# Mutating a nanobody against an Actinoplanes PCC domain-containing protein

The target, a PCC domain-containing protein from Actinoplanes: MDIESDGSRIFVRVDRGEDVVATVRLAVERLDLSAAVVTSGVGMVQAAELGSAAGGGKRSFPGLLDLSSLSGSVLRRHGTQVARLQAVLNDARNRTVGGRLIAARCHGVVGVLLAAVDLSMDVSEPPR

The starting nanobody binder, numbered sequentially along its chain: EVQLVESGGGLVQAGGSLRLSCAASGFISDDLRFTWYRQAPGKEREWVAAINSDGNTFYADSVKGRFTISRDNSKNTVYLQMNSLKPEDTAVYYCNVRENLPSGETASYWGQGTQVTVSS

Predicted starting complex, target first:
Amino acid sequence: MDIESDGSRIFVRVDRGEDVVATVRLAVERLDLSAAVVTSGVGMVQAAELGSAAGGGKRSFPGLLDLSSLSGSVLRRHGTQVARLQAVLNDARNRTVGGRLIAARCHGVVGVLLAAVDLSMDVSEPPR
Amino acid sequence: EVQLVESGGGLVQAGGSLRLSCAASGFISDDLRFTWYRQAPGKEREWVAAINSDGNTFYADSVKGRFTISRDNSKNTVYLQMNSLKPEDTAVYYCNVRENLPSGETASYWGQGTQVTVSS
Repeated sequence: MDIESDGSRIFVRVDRGEDVVATVRLAVERLDLSAAVVTSGVGMVQAAELGSAAGGGKRSFPGLLDLSSLSGSVLRRHGTQVARLQAVLNDARNRTVGGRLIAARCHGVVGVLLAAVDLSMDVSEPPR
Repeated sequence: EVQLVESGGGLVQAGGSLRLSCAASGFISDDLRFTWYRQAPGKEREWVAAINSDGNTFYADSVKGRFTISRDNSKNTVYLQMNSLKPEDTAVYYCNVRENLPSGETASYWGQGTQVTVSS
């Protein structure tokens, strides 16, 4: 992956063969962000895995899909990174699928735009 | 608390085999995706193989046909069988778990890594 940042705006270039979700999460960790909002994601993916809107089910899409929208959040909660990303993808026949993006392998290049979010709060935990 | 413990790394000659293990505990969900990553000296961490809760497996092109990921649900342990090892497979291997939570969020946890060294 490659990361370009101007402080609060972050562009992540996902390279061929990398998992889009994992790469976005690694970028947030590398930048040591407590919170980021994903505002867009565009590019070709394969082996997409989407969570069901009906709760708990998953669907796998082994072929190529065009990622046209990616949005959501990556937060650090009590030392653990948690994420929820939503995607819109299209196949070669313009059939659209959408849902919670669990995984997708970058086929060529995927560009992801993030905004860093300052969630400053009173510190209730000991430092260290 | 969630804990991940990798083991099985070591020094091996090119063409040899190793089996890595990742023992996992402390999750509140049974919807887990296990992923092996590796990081060579001076390089970025790269994805290697994954297995989801349904047993479906996925591989990076560089390891397909040589590496096999598997899961023993009775031990809550994930394995990476590495065959036909090459010097370019030399890296620290990390176990990662993504836990799908009832909220629809996913949490990510990392092991501390195990060194694999392949000599020519």

All structures and effects described here are model-based predictions, and none has been tested in an experiment.

## CDR3 and its partner loops

Binder R33 in CDR1 forms a salt bridge with target E49, D54 in CDR2 has no steady contact, and N100 in CDR3 hydrogen-bonds to target R100. If R33Y+D54N+N100D were built, would it outbind the starting design?

Prediction: Most likely, yes, and it becomes the current lead. Y33 rests against target I102 and A103, D100 forms salt bridges with target K58 and R100, and N54 makes no lasting contact. Binder W47, F58 and R98 gain packing on target G17, A47 and V21, respectively. Nonpolar contact and charge pairing may both help, but no single mutation can take the credit.

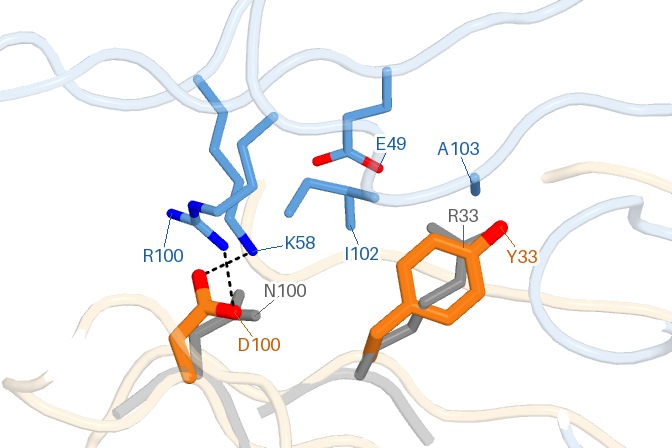
R33Y and N100D near target E49, K58, R100, I102 and A103, with old side chains gray, new ones orange and target residues blue. Each close-up shows one of several predicted models, with close polar atoms joined by dashes; the discussion ignores those that don't recur across predictions.

Binder L101 in CDR3 has no steady contact with the target. Is L101Y likely to harm binding?

Prediction: Yes, likely severely. The model cannot place this mutant with confidence. The contacts do not explain why, though the larger ring might disturb the loop's shape.

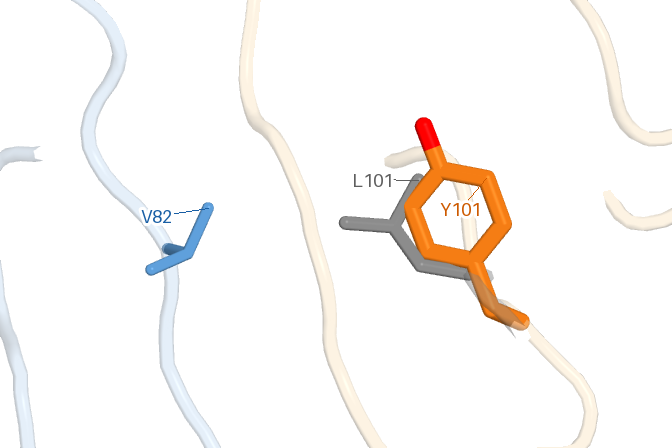
L101Y laid onto the earlier design's pose, near target V82.

The backbone of binder G104 in CDR3 hydrogen-bonds to target R84 and R100. Would G104F be worth keeping?

Prediction: No, binding declines sharply, and no reliable binding arrangement emerges. Glycine lets a backbone bend tightly and approach closely, which a phenyl ring may prevent.

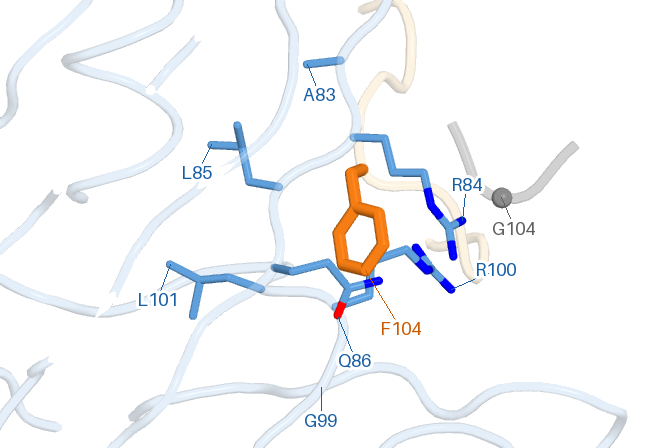
G104F laid onto the earlier design's pose, near target A83, R84 and R100.

Binder Y33 lies against target I102 and A103, N56 in CDR2 grazes target S60, and D100 pairs with target K58 and R100. Would Y33D+N56R+D100N mature affinity?

Prediction: No, it greatly erodes affinity, leaving the complex uncertain. Putting a charge beside nonpolar residues and removing one from the basic pair could both be costly, but the three effects cannot be separated.

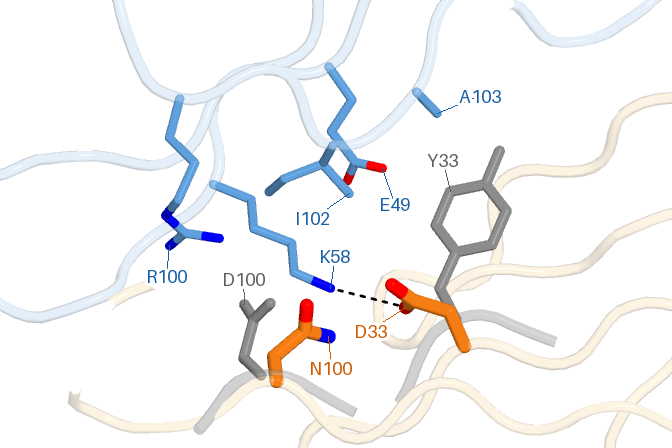
Y33D and D100N near target E49, K58, R100, I102 and A103.

In the current lead, binder D100 still bridges target K58 and R100. What does D100W alone do to binding?

Prediction: Binding becomes much weaker, with no dependable placement on the target. Tryptophan is bulky and uncharged, so it probably suits these two positive side chains poorly.

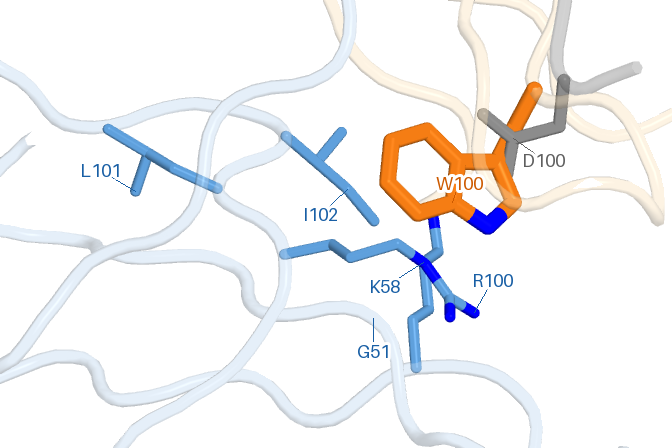
D100W near target K58, R100 and I102.

Binder G104 meets target R84 and R100 through its backbone. Would a G104Y mutant outbind the current lead?

Prediction: Probably not; it falls far short, and the model finds no convincing fit. Tyrosine's hydroxyl does not rescue the ring, which suggests that bulk or lost backbone freedom is the trouble with both aromatics.

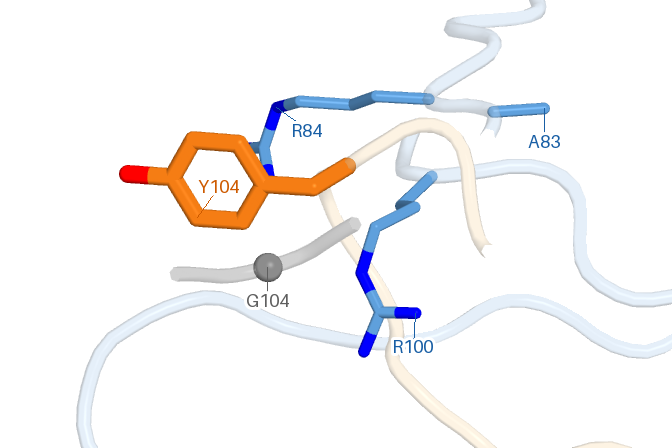
G104Y laid onto the earlier design's pose, near target A83, R84 and R100.

## Around target E49, K58 and A103

Binder N52 in CDR2 lies against target E49 and hydrogen-bonds to it. Is N52L likely to be harmful to binding?

Prediction: No, likely very beneficial, and this mutant becomes the current lead. L52 packs against target A103, while binder F58 gains contact with target D19 and A104. Binder E44 loses its salt bridge to target R30, and binder R98 its contact with target V21. The added nonpolar packing appears to outweigh these losses and the hydrogen bond given up.

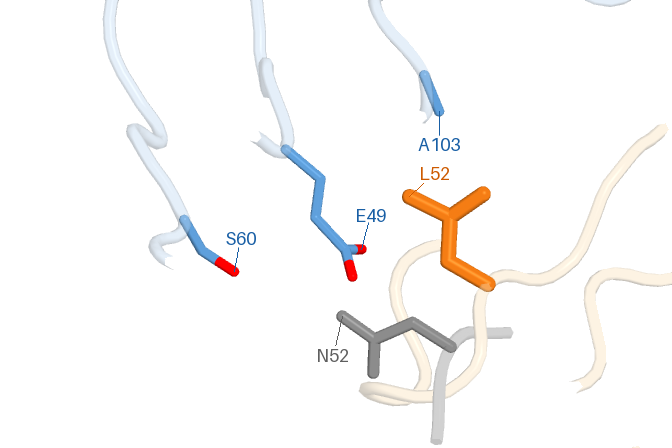
N52L near target E49, S60 and A103.

Binder Y33 now hydrogen-bonds to target E49 and rests on both E49 and I102. If Y33L were adopted, would it be worth keeping?

Prediction: No, binding drops steeply, and how the partners would meet is unclear. Leucine lacks tyrosine's flat ring, reach and hydroxyl, so nonpolar character alone seems insufficient here.

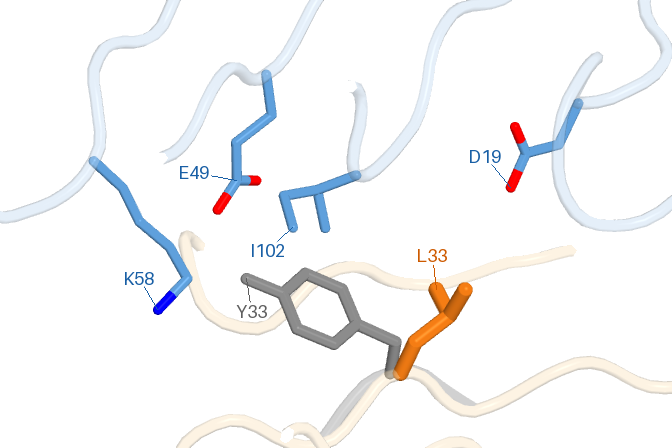
Y33L laid onto the earlier design's pose, near target D19, E49, K58 and I102.

With L52 in place, binder D100 keeps its salt bridges to target K58 and R100. Would D100W count as affinity-maturing in this setting?

Prediction: No, affinity erodes badly, and again no trustworthy complex forms. The same result in two backgrounds supports the idea that this site prefers a small acid to a large ring.

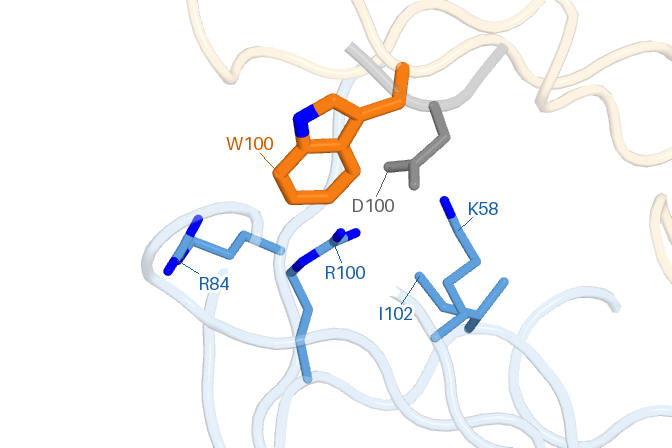
D100W laid onto the earlier design's pose, near target K58, R84, R100 and I102.

## Across the wider binding face

Binder E105 in CDR3 forms a salt bridge with target R77 and sits against target V82. What consequence does E105Y have for binding?

Prediction: Binding becomes weaker. Y105 lies along target V82, A83 and R84, but the salt bridge is gone. The broader contact apparently does not repay the lost charge pair.

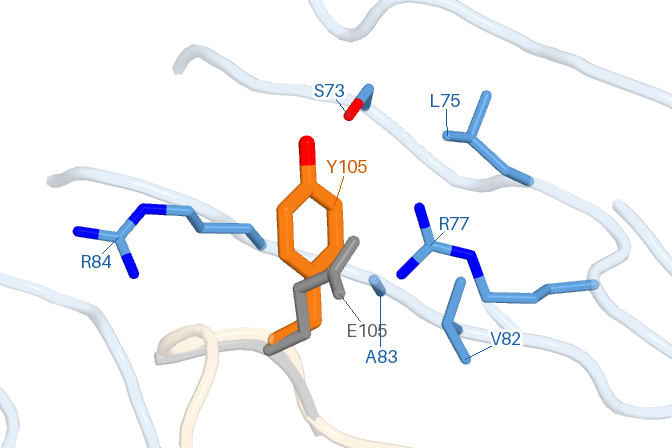
E105Y near target R77, V82, A83 and R84.

Binder F58 in CDR2 covers target D19, A47, A104 and R105. Would an F58L mutant beat the current lead?

Prediction: Probably not; it falls short. Of those partners, L58 keeps only D19, and the return of the salt bridge from binder E44 to target R30 does not compensate. The broad ring is probably needed to span this patch.

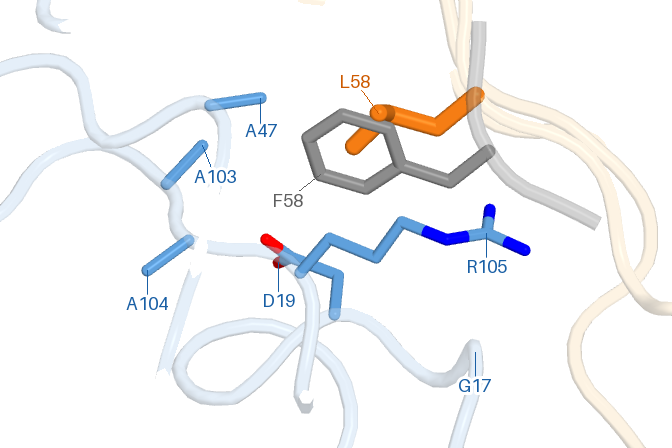
F58L near target D19, A47, A104 and R105.

Binder I28 in CDR1 makes no lasting contact with the target. Is I28A likely to hurt binding?

Prediction: No, it likely helps, and the mutant becomes the current lead. A28 has no steady contact either, so the contacts leave the gain unexplained. An indirect effect on CDR1's shape is possible.

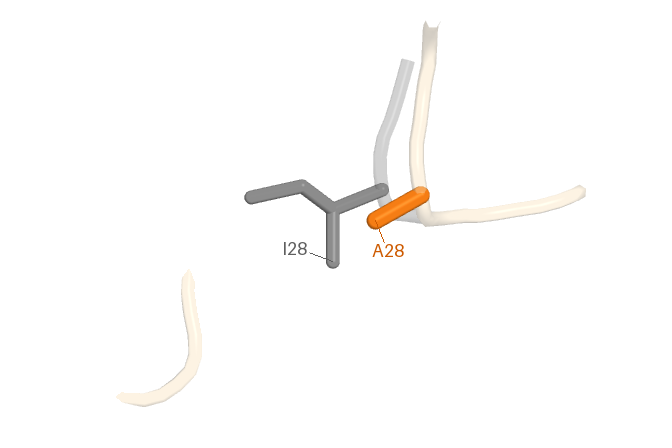
I28A, with no target residue close enough to be drawn.

Binder Y33 now hydrogen-bonds to target K58 and rests on I102, and binder L52 touches target A103. In CDR3, S108 shares a backbone-to-backbone hydrogen bond with target Q81. Would Y33R+L52I+S108G be worth keeping?

Prediction: No, binding declines greatly, and the mutant's position on the target is uncertain. Arginine may be repelled by target K58, isoleucine branches differently, and glycine may loosen the backbone pairing. None can be singled out, especially as the starting design accommodates R33.

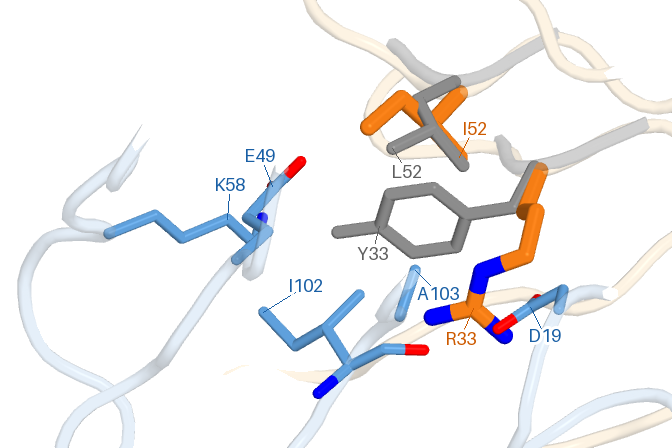
Y33R and L52I laid onto the earlier design's pose, near target E49, K58, I102 and A103.

Binder R98 in CDR3 forms a salt bridge with target D19, lies against R25 and hydrogen-bonds to the backbone of I102. Would R98Y mature affinity?

Prediction: No, it erodes affinity. Y98 packs against target A22 and R25 but makes neither polar link. Arginine's long, positive side chain seems better able to serve an acid and a backbone carbonyl at once.

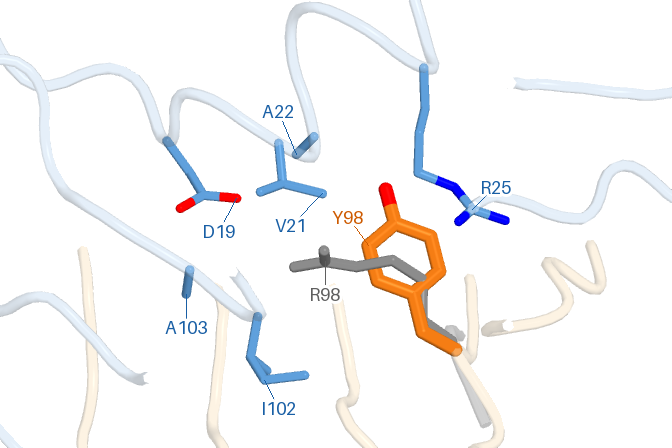
R98Y near target D19, A22, R25 and I102.

Binder D31 in CDR1 pairs with target K58, and binder N54 now hydrogen-bonds to target E49 and S60. Binder E105 pairs with target R77 and touches V82. How does D31L+N54L+E105V affect binding?

Prediction: Binding becomes weaker. L31 only brushes target K58, L54 rests on E49, and V105 skims A83 and R84. Binder Y33 and S53 gain hydrogen bonds to target E49, and binder N56 gains one to S60. Losing two salt bridges plausibly outweighs these gains, though each mutation's share is unknown.

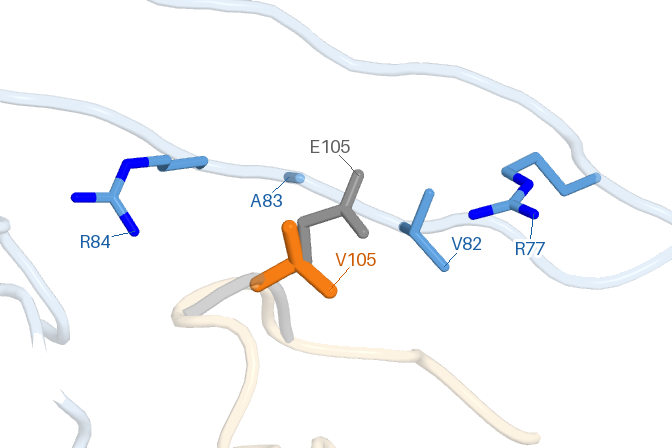
E105V near target R77, V82, A83 and R84.

## What this target wants from a binder

The best design carries I28A+R33Y+N52L+D54N+N100D. It is predicted to bind far better than the start, with a confidently modelled interface.

Its sequence: EVQLVESGGGLVQAGGSLRLSCAASGFASDDLYFTWYRQAPGKEREWVAAILSNGNTFYADSVKGRFTISRDNSKNTVYLQMNSLKPEDTAVYYCNVREDLPSGETASYWGQGTQVTVSS

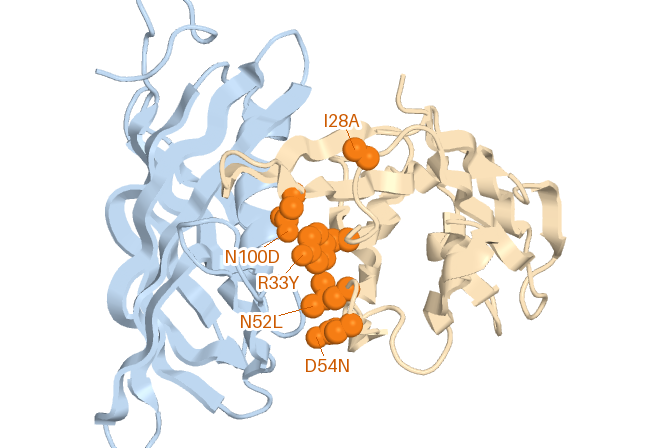
The whole final complex, with the target pale blue, the binder pale orange and side chains that differ from the start as orange spheres.

The predictions favor matched charges: binder D100 for target K58 and R100, binder R98 for target D19, and binder E105 for target R77. Binder D31 and N54 add polar links, though neither is tested alone.

Around target I102, A103 and A104, they favor nonpolar packing of particular shapes: tyrosine at binder position 33, leucine at 52 and phenylalanine at 58. In CDR3, they favor glycine at 104, next to a stretch where binder T106 and S108 pair with the target backbone at A83 and Q81. Binder framework residues Y37, E44, R45, W47 and D61 also make contact but are never varied. Away from the contacts, alanine is preferred to isoleucine at binder position 28, for unclear reasons.

The predictions argue against aromatic rings at binder positions 100, 101 and 104, against leucine in place of the rings at 33 and 58, and against trading the salt bridges at 98 and 105 for packing.